Side-chain replacements in a minibinder against an EpsI domain-containing protein

The target is a bacterial methanolan biosynthesis EpsI domain-containing protein.

Target sequence: MALLGLGVAAMAWLAPPAAPPPPSEGAAIVFTDVAGWYRRTPDEAAVMTPFDLTLDGLPAGLPMQLGDWTGRTRRHDPAVDRWFRQPDVVIERTYTRPDGELVWVSAFGSRGDKSFHLFEHTPDTCYPLGGWEIESLDILRMPLGPRPLAVNRGTARGSRGQLAFMYWYVWDSPVRDAARGVLSIRVSAPVRRDAETTLAMLAEDFVPRIFPRTLPWSRF

Starting binder sequence: MSLSHREQAERLLDERSREILEESGGSENGRDLVAFMVRFVRRDGSDPSAVDDLNNMYDFFERNIRK

In silico complex, binder last:
């Protein structure tokens, strides 16, 4: 009787996890593009995000826990300070999922006249300096709402295997005021099975946790 | 006589580079911007958009002029 009661009580107490909380009231609108310090592209989008991705709100605005992904801060390469002329925000993190998937996030934010440097030193120009050969680079348009979220996407190969990567740019205003700044976001992951699977994991699982949906907005 | 896209871009580059270097006081970011514009014209100066792109690069400099 006591054993049966304990078994039933334990099963009753293993209720499904509570529904995730709704997005915070601090949810914000940011503006994304695949390029654009001197030219806007037709891939510009407005994105509703639950996080404060402004240069003032970062790094704290990007949480260390993204669903089942757990982040760890990493020291950035000192060359970043030279490449970007002392960026105002530097984020270097690894995020891991319980199944062992790994995503590297690099985000750099700058205000003012130095902000154009974020567009000079991209993964496709910097990875070859580290011994990575760029195999592909194109634009991926993720269907996250009435307009796609567009990112630069690619793969690179080196002595330690293959990487999949994505990068794009984020502003907190559609006017792209350099005094308010711009954020360069880069995500990459080691290819474990094949590049298509890894790119799909980035596009369908990881990136939408930060950029979950686009809005019906267009300059074009 | 009409100038090619490249010739137009090269003329604008020369004019704007001088202005940037003078107005920035030869600052590191001013020199870096000019170096970027030189590389841009070398690679893409024949593009129909090159002059507009250079004007946008100059407008970026104007909005962010240091002193």
């Amino acid at each position: 009787m006591a054993l049966l009661g304990l078994g039933v009580a334990a099963m009753a107490w293993l209720a499904p996890p509570a529904a995730p909380p709704p997005p915070s009231e601090g949810a914000a609108i940011v503006f994304t593009d695949v390029a654009g310090w001197y030219r806007r592209t037709p891939d510009e989008a407005a994105v509703m995000t639950p996080f404060d991705l402004t240069l003032d709100g970062l790094p704290a605005g990007l949480p260390m826990q993204l669903g089942d992904w757990t982040g760890r801060t990493r020291r950035h390469d000192p060359a970043v300070d030279r490449w970007f002329r002392q960026p105002d925000v530097v984020i270097e993190r690894t995020y891991t999922r319980p199944d062992g998937e790994l995503v590297w996030v690099s985000a750099f934010g700058s205000r003012g006249d130095k902000s154009f440097h974020l567009f000079e030193h991209t993964p496709d120009t910097c990875y070859p300096l580290g011994g990575w050969e760029i195999e592909s680079l194109d634009i991926l348009r993720m269907p996250l709402g009435p307009r796609p979220l567009a990112v630069n996407r690619g793969t690179a190969r080196g002595s330690r295997g293959q990487l999949a990567f994505m990068y794009w740019y984020v502003w907190d205003s559609p006017v792209r005021d350099a005094a308010r700044g711009v954020l360069s976001i880069r995500v990459s992951a080691p290819v474990r099975r094949d590049a298509e699977t890894t790119l799909a994991m980035l596009a369908e699982d990881f990136v939408p946790r930060i950029f979950p949906r686009t809005l019906p907005w267009s300059r074009f | 006589m009409s100038l090619s896209h490249r010739e137009q871009a090269e003329r604008l580059l020369d004019e704007r580079s001088r202005e940037i270097l003078e107005e920035s006081g030869g600052s590191e970011n001013g020199r870096d911007l000019v170096a970027f514009m030189v590389r841009f014209v070398r690679r893409d100066g024949s593009d129909p958009s090159a002059v507009d792109d250079l004007n946008n690069m100059y407008d970026f400099f104007e909005r962010n002029i240091r002193k």

All structures and binding outcomes described here are computed predictions rather than measurements.

The first step makes two replacements in the binder, E28V and R66Q. E28, in helix 2, forms a salt bridge with target R85, while the loop residue R66 only grazes target D113. Carrying both, the binder is predicted to bind far worse than the starting sequence, which remains the working design. The variant has no reliable placement on the target. Valine cannot pair with an arginine's charge, so the lost salt bridge is a plausible cause, although R66Q may contribute.

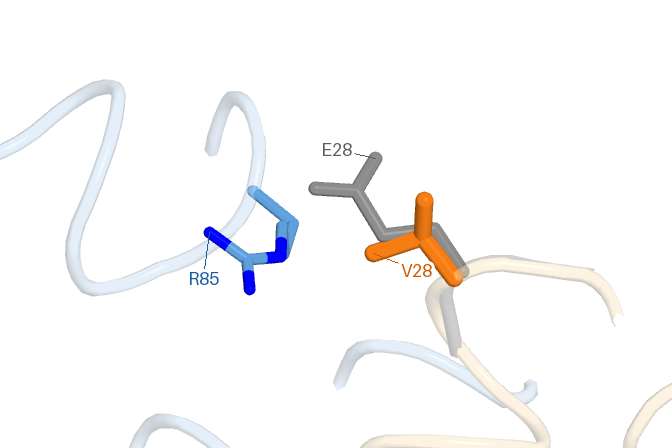
Binder replacement E28V beside target R85, with the old side chain in gray, the new one in orange and the target in blue. In every panel, a dashed line is a polar contact in that particular model; a bond that most other predictions lack is treated as absent in the text.

Step 2 combines N56T and N64H in helix 3. N56 lies against target Y38 and hydrogen bonds to its backbone, and N64 rests on target G112 and D113. The pair severely compromises predicted affinity and is dropped. No dependable complex emerges. Threonine's shorter, branched side chain may fail to reach the Y38 backbone, but its effect is not separated from that of the histidine.

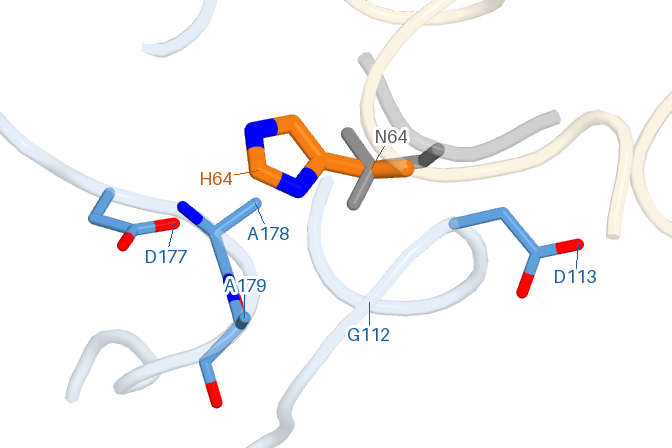
Binder replacement N64H among target G112, D113, D177, A178 and A179.

Step 3 pairs N56T with S49N, altering both the contact with target Y38 and a helix 3 serine that hydrogen bonds to target R39. The prediction, in short, is much worse binding, and neither replacement is kept. The new contacts cannot be assigned. N56T is common to this step and the previous one, which casts suspicion on it without isolating it.

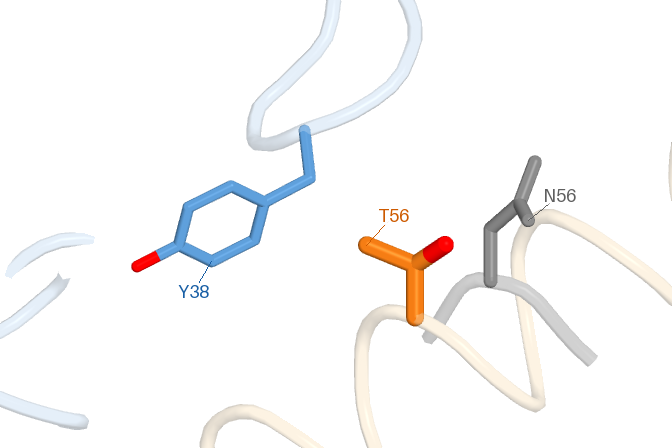
Binder replacement N56T beside target Y38.

Step 4 introduces L33F and N64H. L33, in helix 2, sits against target W37 and F116, and N64 against target G112 and D113. With these replacements, predicted affinity rises sharply, and the variant becomes the working design. F33 keeps both aromatic partners, while H64 now meets target A178. The binder also shifts: F36 gains contact with target F119, I65 reaches target F116, and D47 forms a salt bridge with target R39. In exchange, E28 no longer packs against target R85, though their salt bridge survives, and N29 loses its packing with target D113 and K114. A phenyl ring may fill the space by W37 and F116 better than leucine, but the gain could also come from H64 or the shift.

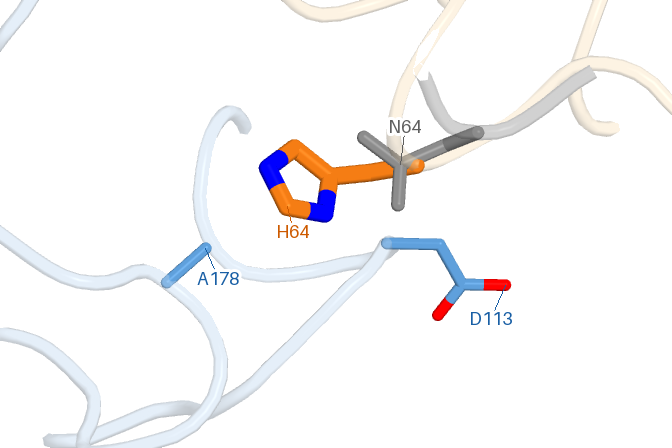
Binder replacement N64H with target D113 and A178.

Step 5 tries E19R and S49N. E19, in helix 1, has no lasting contact with the target, whereas S49 hydrogen bonds to target R39. Carrying the pair, the binder is expected to bind far worse than the working design, which stands. The bound arrangement is unresolved. Losing the serine's hydrogen bond could matter, as could a charge reversal that unsettles the binder's own helices.

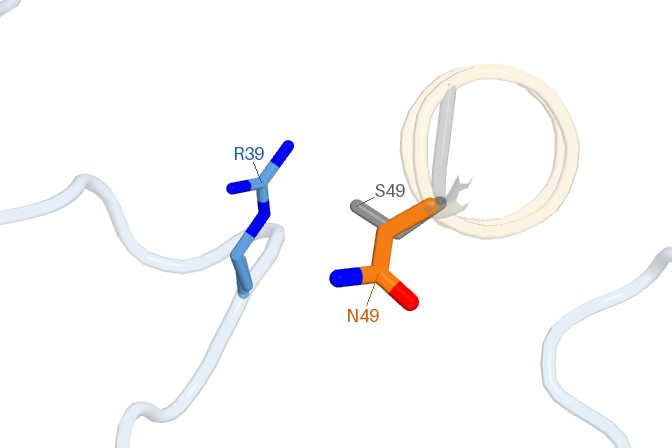
Binder replacement S49N beside target R39.

In step 6, S49N again replaces the serine facing target R39, now with A35G at a helix 2 position that has no regular target partner. The two strongly compromise computed affinity and are set aside. The model gives no trustworthy contacts. Glycine favors helices much less than alanine does, so it may loosen the segment that presents binder F33 and F36.

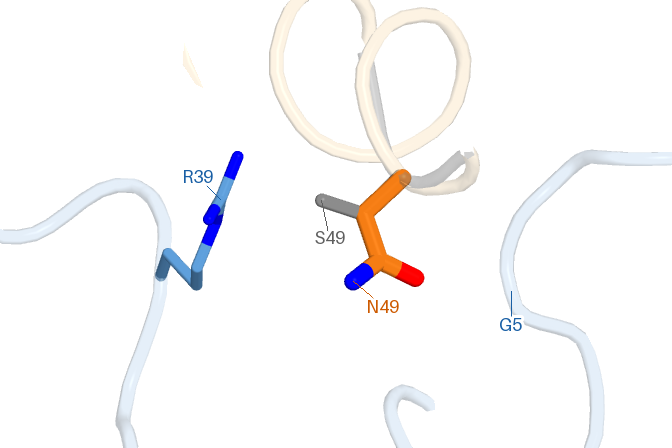
Binder replacement S49N with target G5 and R39.

Step 7 repeats S49N and N56T, this time in the presence of F33 and H64. The original residues hydrogen bond to target R39 and the backbone of target Y38, respectively. In brief, binding is likely to be far worse, and the working design is unchanged. Once more the binder finds no convincing position, suggesting that the gains of step 4 cannot offset this pair.

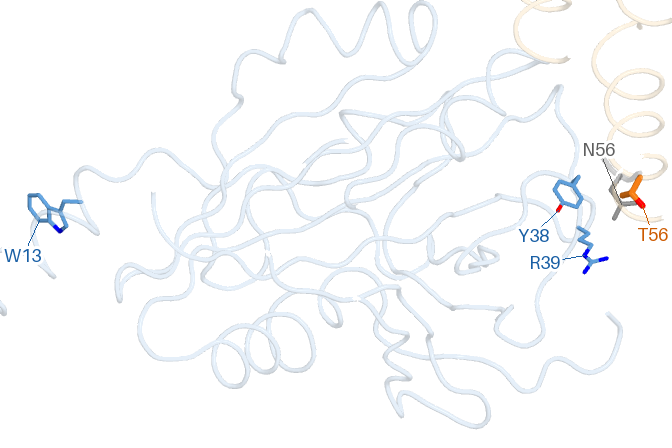
Binder replacement N56T with target W13, Y38 and R39.

Step 8 joins G30A to S49N. G30, in helix 2, does not consistently touch the target, and S49 still holds its hydrogen bond to target R39. With this pair, modelled affinity rises, and both replacements enter the working design. A30 acquires no stable target contact, and N49 lies against R39 without the hydrogen bond. Alanine may steady helix 2, although the contacts do not explain the gain. The serine's hydrogen bond appears dispensable here, so the earlier losses with S49N may owe more to the replacements that accompanied it.

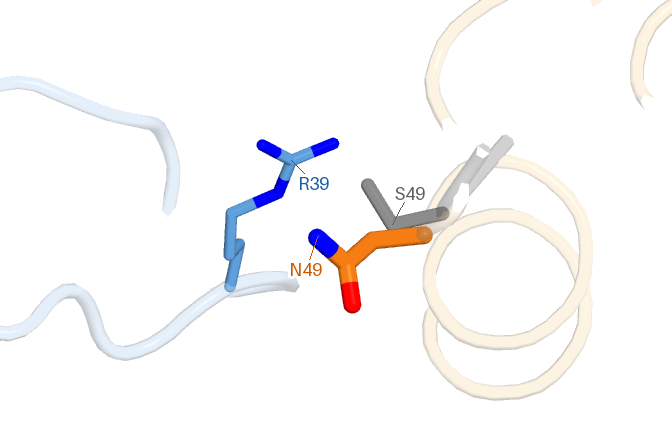
Binder replacement S49N next to target R39.

Step 9 makes R16Y in helix 1 and S27K in a loop, at two positions without persistent target contacts. Carrying them, the binder is predicted to bind better than the working design, and both are carried forward. Neither Y16 nor K27 engages the target steadily, so the contacts offer no explanation. An indirect effect on the binder's fold is possible.

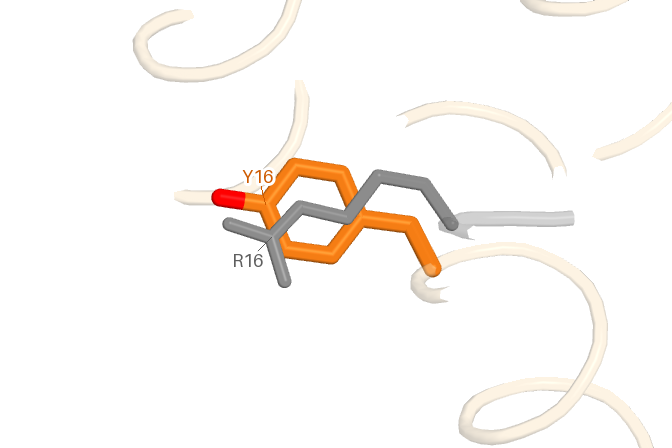
Binder replacement R16Y, with no target residue near enough to show.

Step 10 alters helix 3 with M57I and F60L. M57 lies on target W37 and Y38, and F60 on target W37, D113 and F116. The double replacement greatly compromises predicted affinity and is discarded. No clear binding mode remains. Both new residues are hydrophobic, which suggests that shape also matters here: isoleucine branches near the backbone where methionine is flexible, and leucine lacks phenylalanine's flat ring.

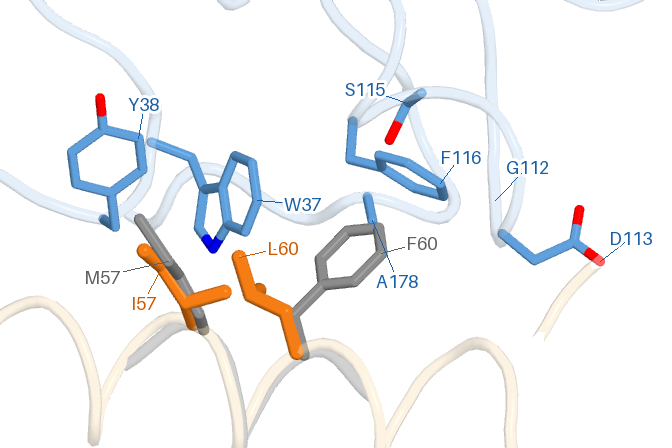
Binder replacements M57I and F60L among target residues including W37, Y38, D113 and F116.

Step 11 applies F36D and F60G. In the working design, F36 touches target W37, F116 and E120, and F60 meets the same two aromatic residues along with target D113. The short verdict is that much worse binding is likely, so both phenylalanines stay. The variant cannot be placed with any certainty. Removing both rings probably strips away hydrophobic packing, and the aspartate may also be repelled by E120.

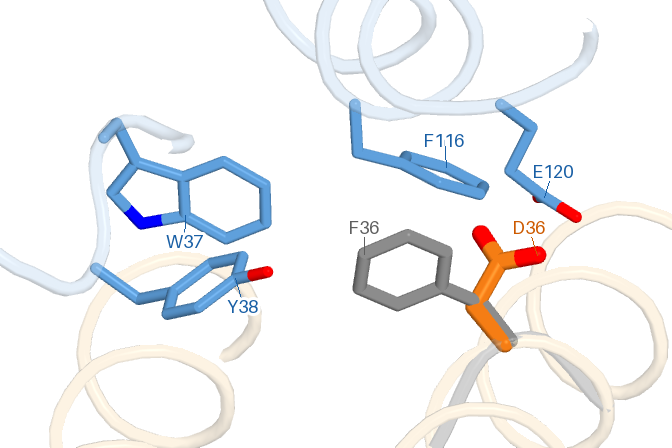
Binder replacement F36D with target W37, Y38, F116 and E120.

Step 12 combines F33L, which restores the original leucine opposite target W37 and F116, with N49E at the position touching target R39. With these, computed affinity falls steeply, and the working design is retained. Glutamate could in principle pair with R39, but there is no reliable structure to show such a bridge. The loss is consistent with a useful role for the ring at position 33, though N49E may carry its own cost.

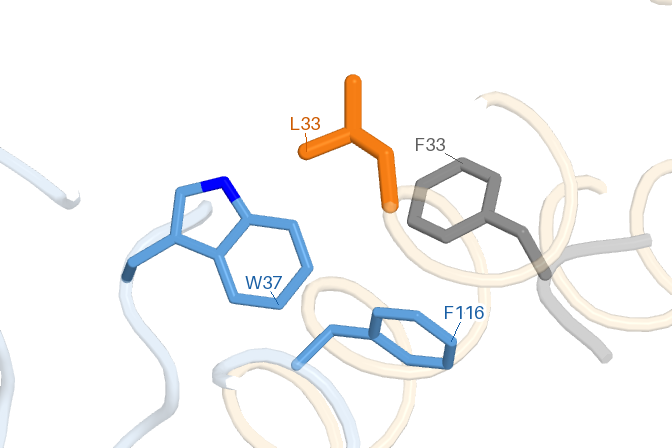
Binder replacement F33L beside target W37 and F116.

Step 13 tests E28D and F60M. E28 forms the salt bridge with target R85, and F60 contacts target W37, D113 and F116. Carrying both replacements, the binder is modelled as binding far worse than the working design, and neither is adopted. Its interface is left undefined. Aspartate keeps the charge with less reach, and methionine keeps hydrophobicity without a ring, so either could spoil the fit.

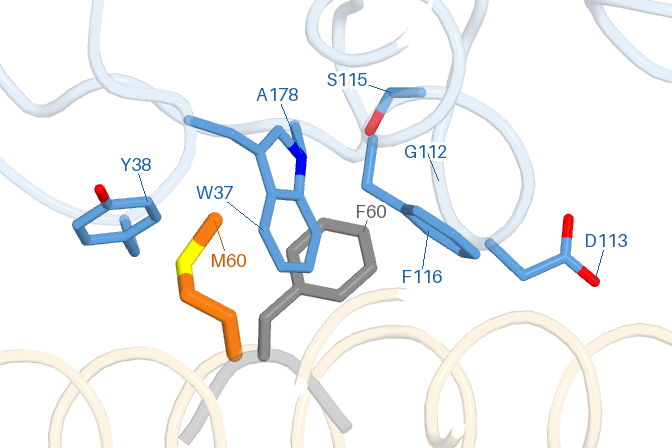
Binder replacement F60M among target residues including W37, Y38, D113 and F116.

Step 14 brings together F33L and F60W, changing two residues that share target W37 and F116 as partners. The combination heavily compromises expected affinity and is not kept. No well-defined complex is obtained. Tryptophan may be too bulky for position 60, or the smaller leucine at position 33 may account for the loss.

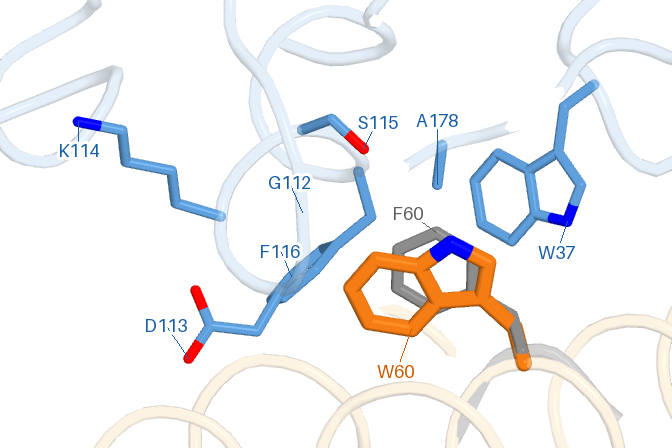
Binder replacement F60W among target residues including W37, D113, F116 and A178.

Step 15 introduces D14R and D53A. D14, in helix 1, has no settled target partner, while D53, in helix 3, lies against target Y38 and R39 and forms a salt bridge with the latter. Put briefly, binding is likely far worse, and both aspartates remain. The variant's contacts are uncertain. Removing the charge that pairs with R39 is the most direct explanation, although the reversal at position 14 may add to it.

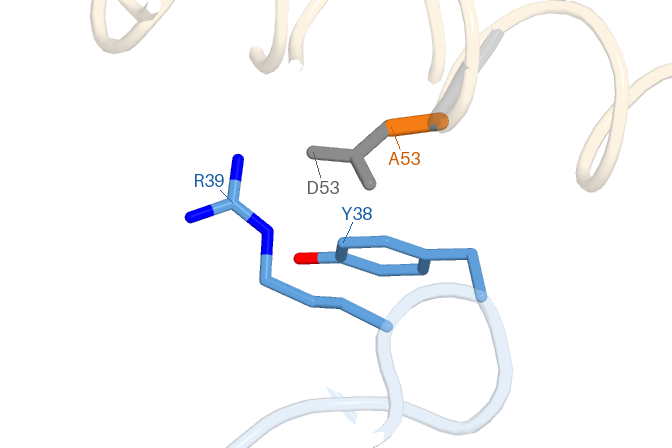
Binder replacement D53A beside target Y38 and R39.

Step 16 makes E28R, at the salt bridge with target R85, and F33G, at the contact with target W37 and F116. With the two, predicted affinity falls a long way, and the working design stands. The model does not settle on a bound position. Arginine would face a like charge, and glycine would both vacate the aromatic patch and weaken helix 2, so each is a plausible cause.

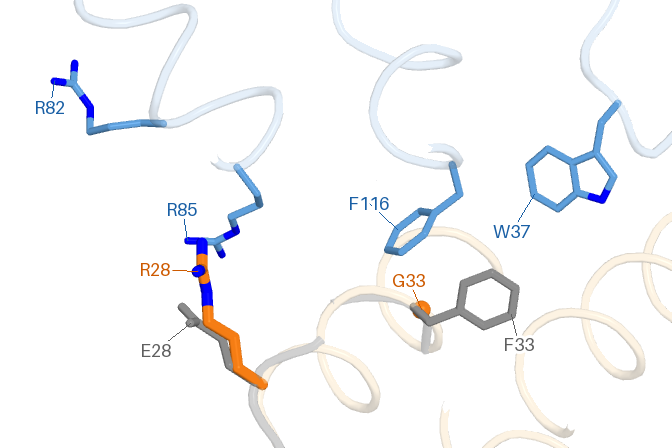
Binder replacements E28R and F33G with target W37, R82, R85 and F116.

Step 17 tries F33P and F60L. Both phenylalanines rest on target W37 and F116, and F60 also touches target D113. Carrying this pair, the binder is predicted to bind far worse than the working design, and the variant is dropped. It yields no credible interface. Proline probably distorts helix 2, since it cannot donate a backbone hydrogen bond, and the loss of both rings may compound the damage.

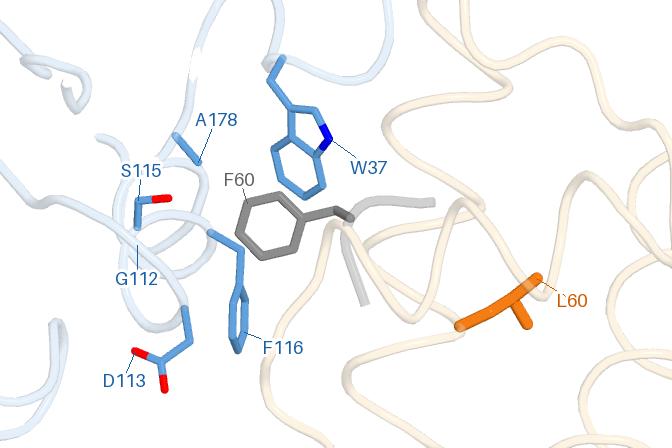
Binder replacement F60L among target residues including W37, D113 and F116.

The best design overall is the one reached in step 9. It carries R16Y, S27K, G30A, L33F, S49N and N64H, has a confidently modelled interface, and is predicted to bind far better than the starting binder.

Final binder sequence: MSLSHREQAERLLDEYSREILEESGGKENARDFVAFMVRFVRRDGSDPNAVDDLNNMYDFFERHIRK

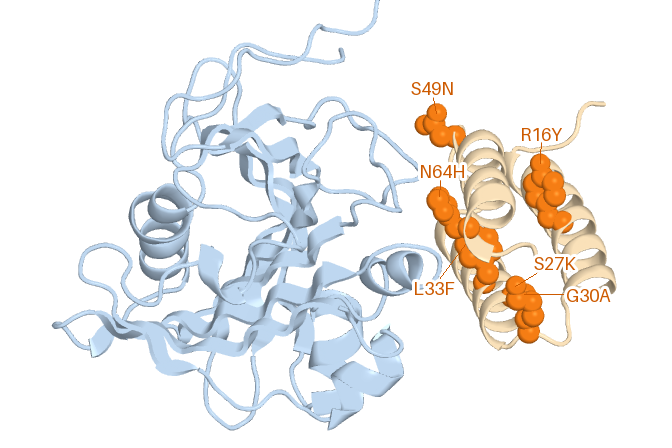
The whole final complex, with the target in pale blue, the binder in pale orange and the side chains that differ from the start as orange spheres.

The predictions favor a binder whose helices 2 and 3 cover target W37, Y38 and F116 with closely fitting hydrophobic side chains: phenylalanine at positions 33, 36, 40 and 60, and methionine at 57. H64 and I65 extend this surface to target A178, D113 and F116. Around it, the favored design matches the target's charges. Binder E28 and D32 pair with target R85, binder D47 and D53 with target R39, and the binder's own R39 with target E120. Asparagines at binder positions 29 and 56 hydrogen bond to target D113 and the backbone of target Y38, respectively, and another at 49 rests on target R39. Binder Y16, K27 and A30 accompany predicted gains without steady target contact.

The predictions disfavor variants that exchange the phenylalanines at 33, 36 or 60, branch the side chain near the backbone at 56 or 57, shorten or remove the acid at 28, remove the acid at 53, or put glycine or proline into the contacting helices. Because every replacement comes paired with another, these preferences are inferences from combinations, with the most repeated support for phenylalanine at positions 33 and 60.